# Side-chain requirements for an antibody against an archaeal exosome subunit

The site addressed here asks a binder to cover exposed hydrophobic side chains while accommodating the amides and charges of both signs that lie among them, on a surface of helices and loops. The target is an exosome subunit from Methanosarcinales, possibly a single domain of it, and the binder is an antibody Fv.

Target sequence: MRVIAHATEDVSRVRETLDFFLSGAGVKEAAKLIEELQAEGHHGNPITILSVQLKKKAECLNFAHFVRENFSEEDVDMLREEMPERLDEDLVFHLRFDKQAAYLQQVKLTNSSDAIIAKVKIETYPKNREKAGAIVEELFG

Starting design: VH: QVQLVQSGAEVKKPGSSVKVSCKVSGGGIRYHYSNWVRQAPGQGLEWMGRIYPASDTTNYAQKFQGRVTITADESTSTAYMELSSLRSEDTAVYYCARREPSTGKFIWGQGTMVTVSS VL: DIQMTQSPSSLSASVGDRVTITCQASQDIRLLFNWYQHKPGKAPNLLISDASTLQTGVPSRFSGSGSGTHFTFTISSLQPEDIATYYCQHRSIFTPWTFGQGTKLEIK

Backbone model:
Amino acid sequence: MRVIAHATEDVSRVRETLDFFLSGAGVKEAAKLIEELQAEGHHGNPITILSVQLKKKAECLNFAHFVRENFSEEDVDMLREEMPERLDEDLVFHLRFDKQAAYLQQVKLTNSSDAIIAKVKIETYPKNREKAGAIVEELFG
Amino acid sequence: QVQLVQSGAEVKKPGSSVKVSCKVSGGGIRYHYSNWVRQAPGQGLEWMGRIYPASDTTNYAQKFQGRVTITADESTSTAYMELSSLRSEDTAVYYCARREPSTGKFIWGQGTMVTVSS
Amino acid sequence: DIQMTQSPSSLSASVGDRVTITCQASQDIRLLFNWYQHKPGKAPNLLISDASTLQTGVPSRFSGSGSGTHFTFTISSLQPEDIATYYCQHRSIFTPWTFGQGTKLEIK
């Protein structure tokens, strides 16, 4: 997962948005997993990129189920309609979460460019889009 | 609709234990925090603890640490709160509660009266 | 732990009166804050979530405001059925829930 803290934002509050999702994934030492990177935005403004990668299958499954169980009915319906477009050619499923909602401990989808970005790699052997789509449907459908 | 249905009223003797159940109908429990709150007669609401079943993570209020155990059975969609070494001060109505994601509402069980008397 | 200081502890008012209850948090809790109505023999009833969001089916005479450390609950025109004890609550998945001590509301 990745989120940007803009120069006008409190980094500790933005970090807490990731902590919310990590708690749902069952992560016990969230502070150790979140990486901060100082960078420049497209306009040269200083930004902080906060990122985390979940490598354990159990944590990834808990994350997916936590998100699915905590969507509103409206968001579930929207996700079902958009599901094919969110799975890319590398079998990565894309989700964007509202930063303000996550700060208030809510799961909410957004179309904003300023969002918490979740990329979920769907593993199939061999690589198979049709199988990956079925997995995504089971996780998020 | 998600509903929380608690076990019935109990009368207990001092020094014994009580285990209150909270069955969730209309949904699962694994990916939701289940909270426990009590109210003694004439007193305010008092948080006792919670469980997140997916990670088996529990948190207990300091006042109850060592006497309270909160568990979950995912196969029956039921959370449990057990309070040991009961005293007359533990006479209260015990509630389970959780957040309903579709409405953002906190949903409460109907309450379970536990009476501790000799 | 976050402490919630609720004021007043009891209140007596007439039907039609404007009623105001306040709650102070010991530190900034953003909007992680609810108001409950509690009547004897019933479970607590959520009236207002996230400081100001009125719950479905709750009459419009109830309102809430505030953020951070200072929160206000208002009944614009008191009705007989509003006799209850009202509680403020800090909610979080990271910290213990904490309740104000309650405000017992009675009709004169």

All structures and outcomes below are computed rather than measured. Each trial modifies the best design so far, called the reference, and is compared with it. Numbering is sequential along each chain, and residues without a heavy-chain or light-chain label belong to the target.

## Trial 1. Heavy-chain 101 and 102, light-chain 30

Phenylalanine in place of heavy-chain Pro101, alanine in place of heavy-chain Ser102 and asparagine in place of light-chain Arg30 are together disfavored by the calculation. In the reference, the two CDR-H3 residues respectively rest against Asn70 and graze Ser72, while the CDR-L1 arginine forms a salt bridge with Glu16 and contacts Tyr103. The variant has no reliable pose, so its contacts cannot be read.

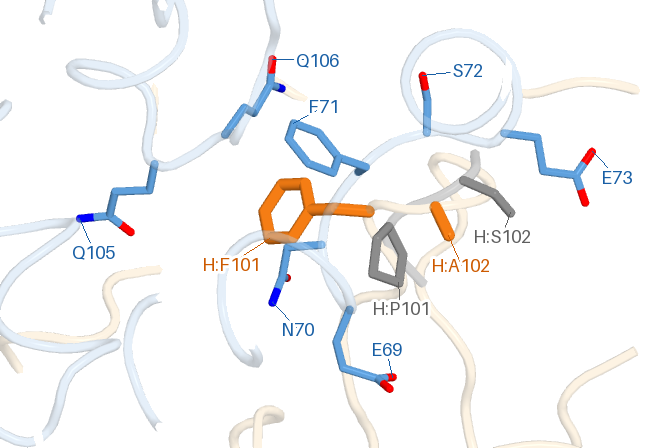
Heavy-chain Phe101 and Ala102 overlaid on the reference pose near Asn70 and Ser72, with old side chains gray, new ones orange and target residues blue. These views use one predicted model apiece and draw its polar contacts as dashes; a bond that most other predictions lack is treated as absent in the text.

## Trial 2. Heavy-chain 31 and 54, light-chain 32

With glutamine in place of heavy-chain Tyr31, serine in place of heavy-chain Ala54 and isoleucine in place of light-chain Leu32, the modelled interface deteriorates sharply. The CDR-H1 tyrosine ordinarily covers helical Asn62, His65, Phe66 and Glu69, the CDR-H2 alanine brushes Asn62, and the CDR-L1 leucine meets Leu104 and Gln105. No credible complex emerges; losing the broad ring is one possible cause.

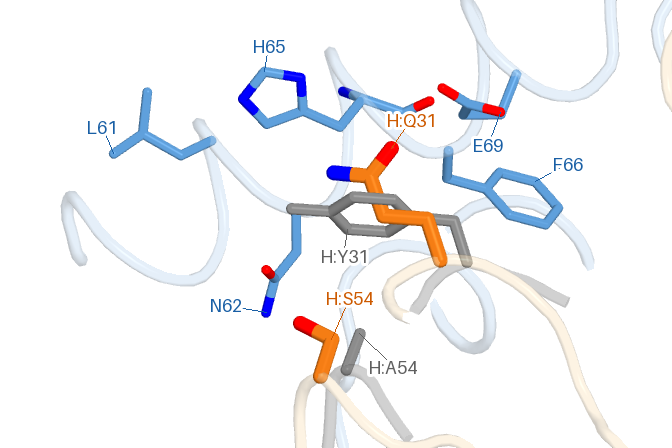
Heavy-chain Gln31 and Ser54 overlaid on the reference pose near Asn62, His65 and Phe66.

## Trial 3. Heavy-chain 52, light-chain 32 and 94

Phenylalanine in place of heavy-chain Tyr52, histidine in place of light-chain Leu32 and tryptophan in place of light-chain Phe94 are strongly disfavored. The CDR-H2 tyrosine hydrogen-bonds to the Gly24 backbone, presumably through the hydroxyl that phenylalanine lacks. The other replacements put a polar ring beside Leu104 and enlarge the CDR-L3 ring lying against Asp19. The pose is uncertain, and these effects cannot be separated.

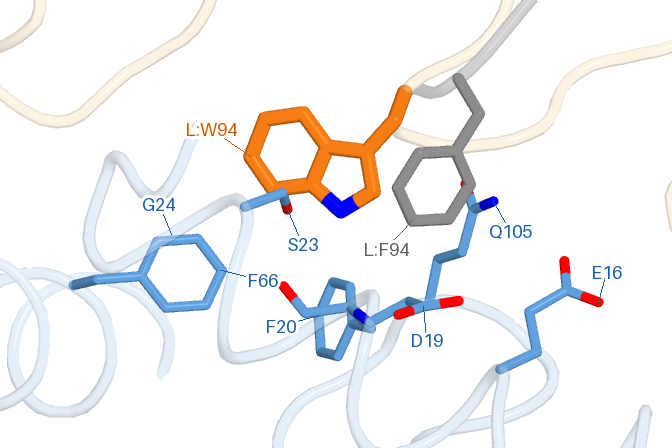
Light-chain Trp94 overlaid on the reference pose near Asp19 and Phe20.

## Trial 4. Heavy-chain 101

Phenylalanine in place of heavy-chain Pro101, on its own, is predicted to bind much more weakly. The proline's contact with Asn70 gives way to no dependable arrangement. This version of CDR-H3 may need proline's rigidity or lack room for a larger ring.

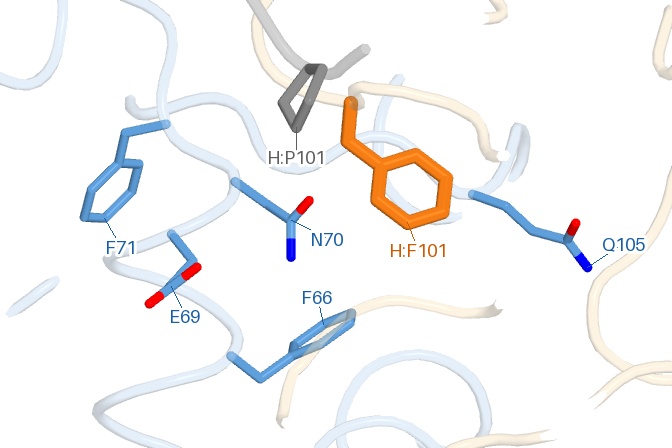
Heavy-chain Phe101 with Phe66, Asn70 and Gln105.

## Trial 5. Heavy-chain 31

Glutamate in place of heavy-chain Tyr31 is strongly disfavored, and the complex is no longer well defined. A carboxylate probably substitutes poorly for a flat ring against His65 and Phe66, and it may also be repelled by Glu69.

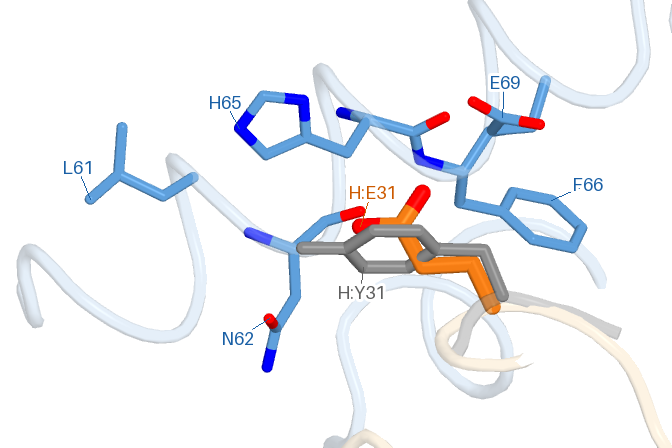
Heavy-chain Glu31 overlaid on the reference pose near His65, Phe66 and Glu69.

## Trial 6. Heavy-chain 52

With leucine in place of heavy-chain Tyr52, the modelled interface deteriorates severely, leaving no trustworthy pose. Glycine leaves the backbone exposed at Gly24, and leucine can neither hydrogen-bond to it nor offer it a flat face, which may explain the loss.

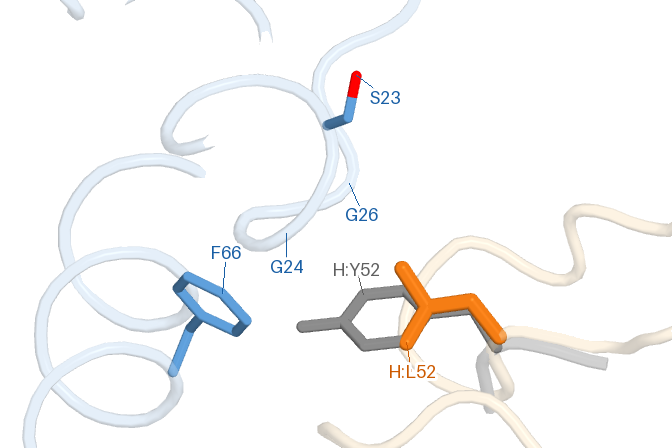
Heavy-chain Leu52 with Ser23, Gly24 and Gly26.

## Trial 7. Heavy-chain 30 and 54, light-chain 32

The calculation strongly disfavors glutamate in place of heavy-chain Arg30, leucine in place of heavy-chain Ala54 and valine in place of light-chain Leu32. The original CDR-H1 arginine and CDR-H2 alanine only skim Asn62. Charge reversal, added bulk or a shorter reach toward Leu104 could each matter, but no reliable model distinguishes them.

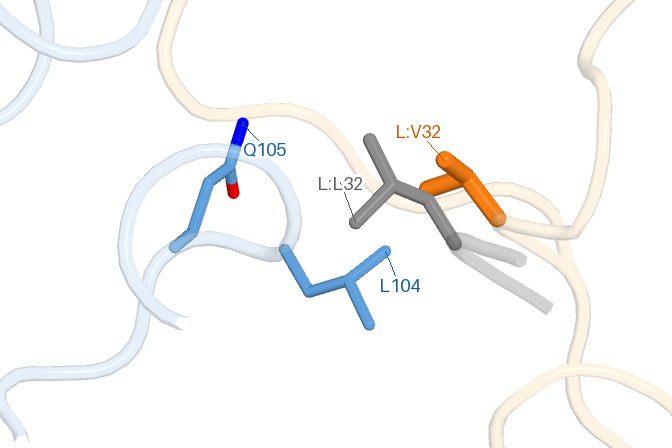
Light-chain Val32 overlaid on the reference pose near Leu104 and Gln105.

## Trial 8. Light-chain 92

Tyrosine in place of light-chain Ser92 is predicted to bind far more weakly. The CDR-L3 serine hydrogen-bonds to Gln105, whereas the variant cannot be placed with confidence. Tyrosine holds its hydroxyl much farther out and probably crowds this spot.

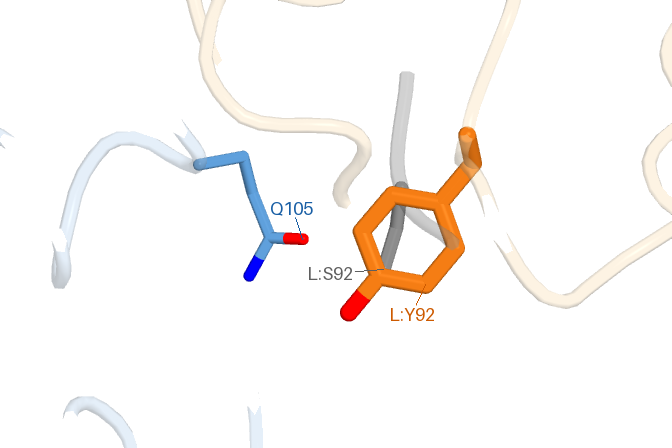
Light-chain Tyr92 with Gln105.

## Trial 9. Heavy-chain 99, 101 and 103

With lysine in place of heavy-chain Arg99, phenylalanine in place of heavy-chain Pro101 and asparagine in place of heavy-chain Thr103, the modelled interface improves, and this design becomes the reference. The lysine hydrogen-bonds to the backbone of Gln105, a residue the arginine only grazed. The phenylalanine extends the old Asn70 contact to Phe20 and Phe66 and forms a backbone-to-backbone hydrogen bond with Val107. The asparagine brushes Gln106, where threonine had no steady partner.

Because this phenylalanine alone is disfavored, its fit appears to depend on one or both CDR-H3 companions.

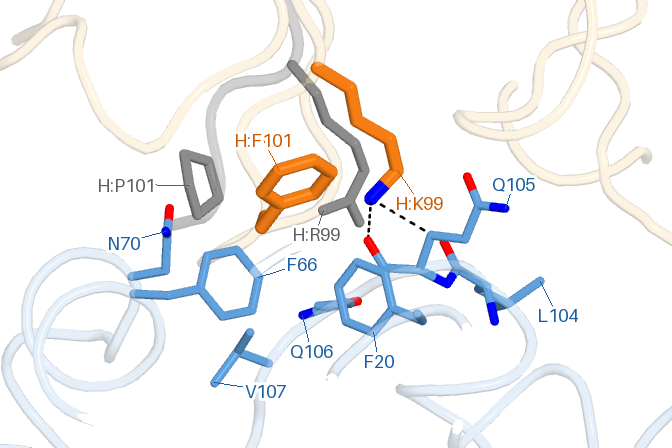
Heavy-chain Phe101 and Lys99 with Phe20, Phe66, Gln105 and Val107, the old binder overlaid on the new pose.

## Trial 10. Heavy-chain 52 and 57, light-chain 94

Alanine in place of heavy-chain Tyr52, tyrosine in place of heavy-chain Thr57 and tyrosine in place of light-chain Phe94 are strongly disfavored, yielding no settled pose. They remove the ring at Gly24, add CDR-H2 bulk near Lys28 and introduce a hydroxyl near Asp19. Trial 6 makes the first a plausible cause, without clearing the others.

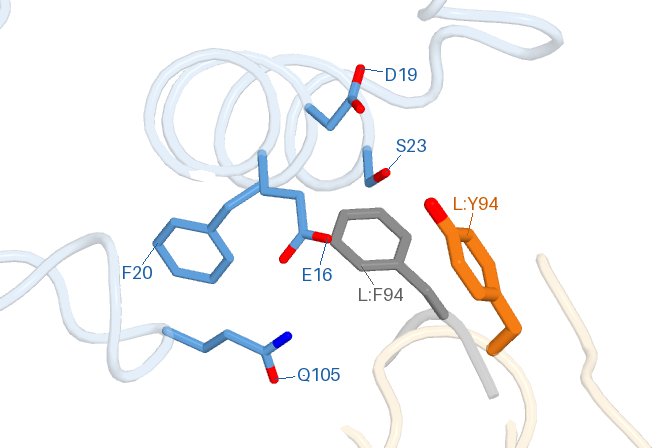
Light-chain Tyr94 overlaid on the reference pose near Asp19 and Phe20.

## Trial 11. Heavy-chain 30 and 31, light-chain 32

Leucine in place of heavy-chain Arg30, tryptophan in place of heavy-chain Tyr31 and methionine in place of light-chain Leu32 leave predicted binding essentially unchanged, so the reference stands. Tryptophan retains the tyrosine's hydrogen bonds to Asn62 and Asn70 and its packing against His65, Phe66 and Glu69, suggesting that either large aromatic can serve. The new leucine loses a marginal Asn62 contact, and methionine meets Gln105 instead of Leu104.

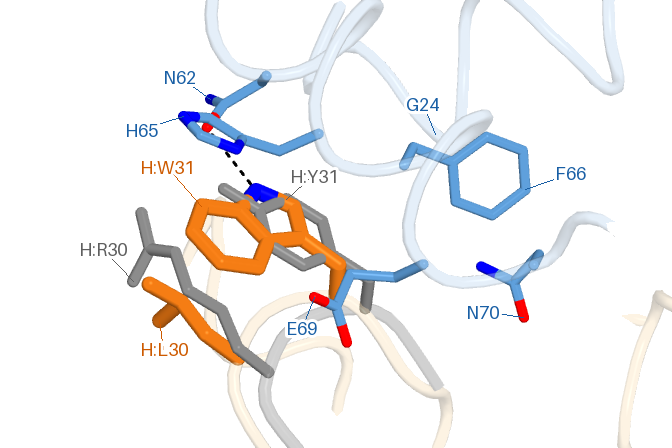
Heavy-chain Trp31 and Leu30 with Asn62, His65, Phe66 and Glu69.

## Trial 12. Light-chain 30

Asparagine in place of light-chain Arg30 is predicted to bind more tightly and is carried forward. The arginine pairs with Glu16 but also lies against the like-charged Arg13. Asparagine keeps the Arg13 contact and hydrogen-bonds to Tyr103. Relief of repulsion, together with this bond, seems to outweigh the lost salt bridge.

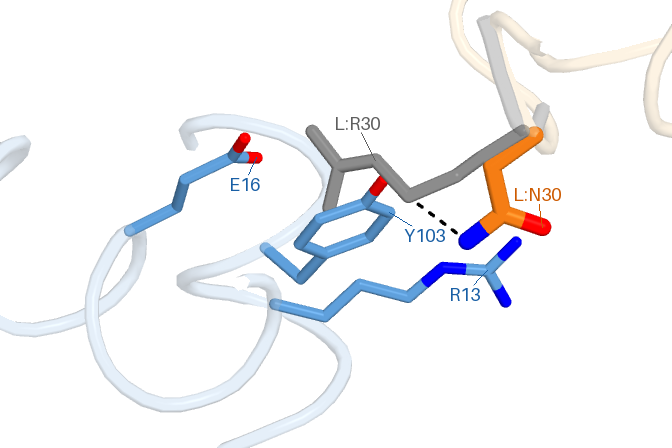
Light-chain Asn30 with Arg13, Glu16 and Tyr103.

## Trial 13. Heavy-chain 52

Methionine in place of heavy-chain Tyr52 is disfavored. The packing and hydrogen bond at Gly24 dwindle to glancing contacts with Ser23 and Gly24. As with leucine, hydrophobicity alone appears insufficient.

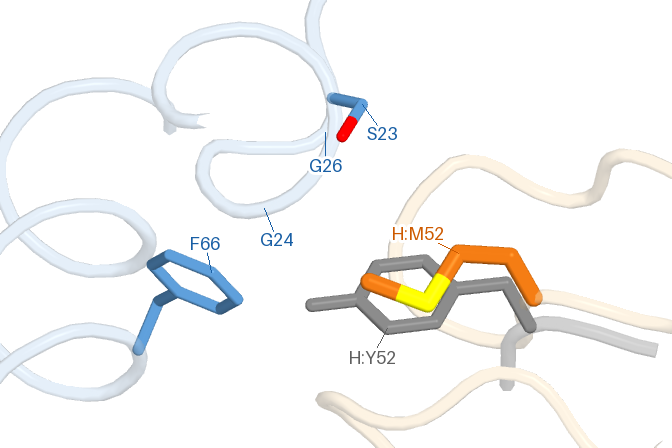
Heavy-chain Met52 with Ser23 and Gly24.

## Trial 14. Light-chain 91

Tyrosine in place of light-chain Arg91 is favored by the calculation and enters the reference. The CDR-L3 arginine hydrogen-bonds to Gln105 and the Leu104 backbone, whereas tyrosine only lightly contacts these residues. Elsewhere, light-chain Asn30 exchanges Tyr103 for a hydrogen bond to Arg13, and heavy-chain Ser102 loses a backbone bond to Gln106. These contacts do not explain the gain, although avoiding a partly buried charge might.

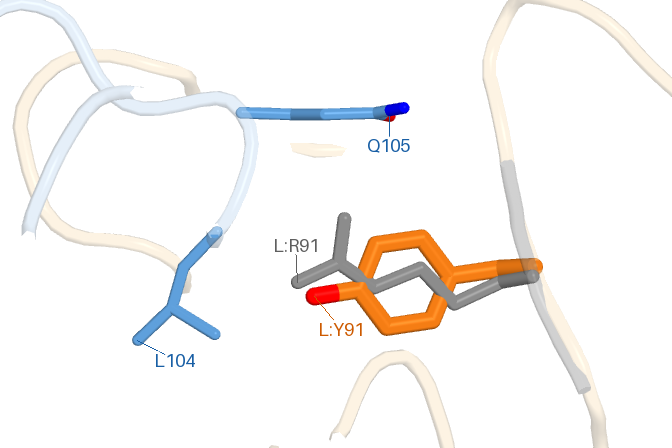
Light-chain Tyr91 with Leu104 and Gln105.

## Trial 15. Light-chain 31

With threonine in place of light-chain Leu31, the modelled interface deteriorates greatly and the pose becomes unreliable. This CDR-L1 leucine lies against Leu104, which a shorter, polar side chain probably covers poorly.

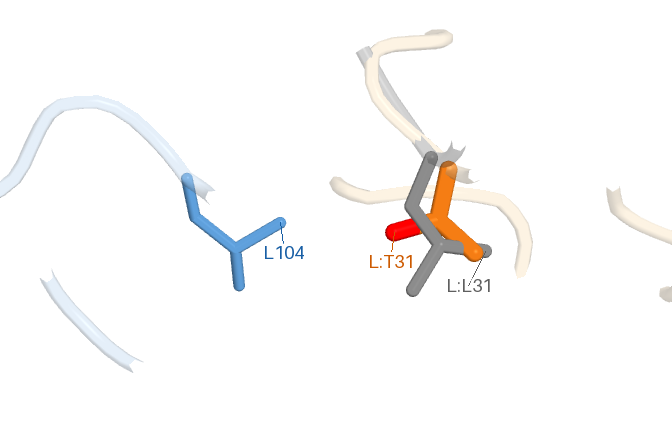
Light-chain Thr31 overlaid on the reference pose near Leu104.

## Trial 16. Light-chain 91

Phenylalanine in place of light-chain Tyr91 makes no appreciable difference to the calculation, and tyrosine is retained. Both rings merely skirt Leu104 and Gln105, so the hydroxyl appears dispensable.

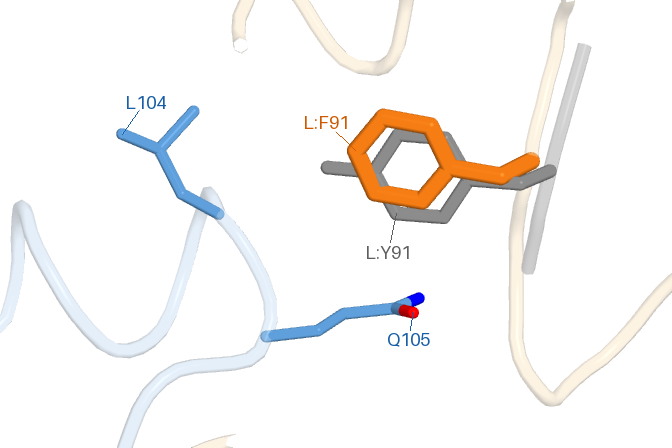
Light-chain Phe91 with Leu104 and Gln105.

## Trial 17. Heavy-chain 55, light-chain 30 and 92

Aspartate in place of heavy-chain Ser55, phenylalanine in place of light-chain Asn30 and asparagine in place of light-chain Ser92 give much weaker predicted binding. The CDR-H2 aspartate trades contact with Gly26 for a salt bridge to Lys28, and the new asparagine preserves the hydrogen bond to Gln105. Phenylalanine still meets Arg13 but loses the hydrogen bond to it. That loss may contribute, though no replacement is isolated.

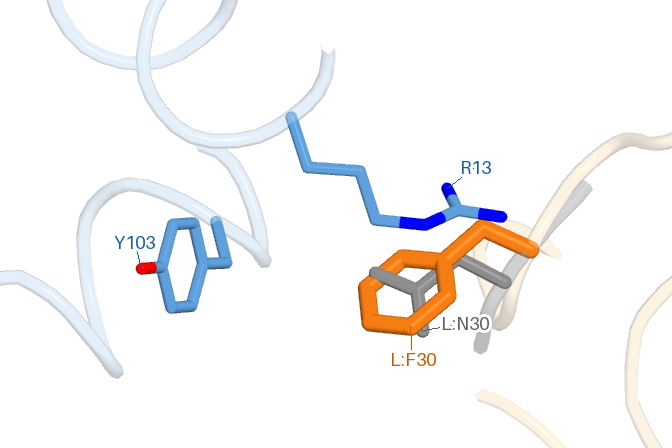
Light-chain Phe30 with Arg13 and Tyr103.

## What the predictions favor

The best design comes from trial 14 and carries heavy-chain Lys99, Phe101 and Asn103 with light-chain Asn30 and Tyr91. Its interface is confidently modelled, and it is predicted to bind far more tightly than the starting design.

Final design: VH: QVQLVQSGAEVKKPGSSVKVSCKVSGGGIRYHYSNWVRQAPGQGLEWMGRIYPASDTTNYAQKFQGRVTITADESTSTAYMELSSLRSEDTAVYYCARKEFSNGKFIWGQGTMVTVSS VL: DIQMTQSPSSLSASVGDRVTITCQASQDINLLFNWYQHKPGKAPNLLISDASTLQTGVPSRFSGSGSGTHFTFTISSLQPEDIATYYCQHYSIFTPWTFGQGTKLEIK

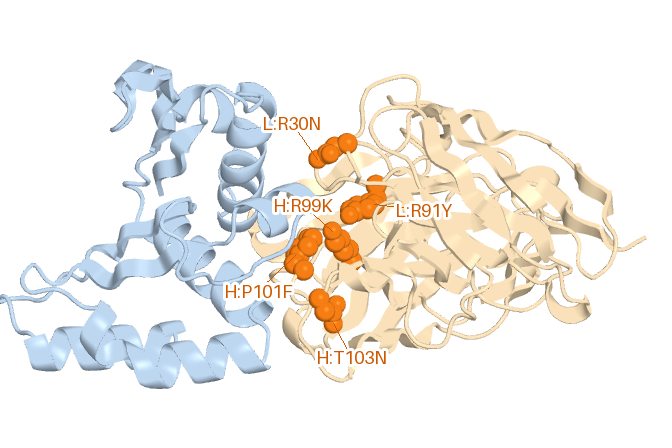
The final complex, with the target pale blue, the binder pale orange and side chains that differ from the start as orange spheres.

On the target's helices, the predictions favor a large aromatic at heavy-chain 31 over His65 and Phe66, and tyrosine at heavy-chain 52 against Gly24. Heavy-chain Phe101 reaches Phe20 and Phe66, but is favored only in the company of heavy-chain Lys99 and Asn103.

Around Leu104 and Gln105, they favor leucine at light-chain 31, a compact hydrogen-bonding residue at light-chain 92 and an uncharged ring at light-chain 91. Light-chain Leu32, Ile93 and Phe94 complete the packing, though none is varied alone. Beside Arg13, a neutral amide suits light-chain 30.

The predictions argue against an acid at heavy-chain 31, aliphatic side chains at heavy-chain 52, a short polar residue at light-chain 31, a bulky ring at light-chain 92, and a positive charge next to Arg13, even one that forms a salt bridge.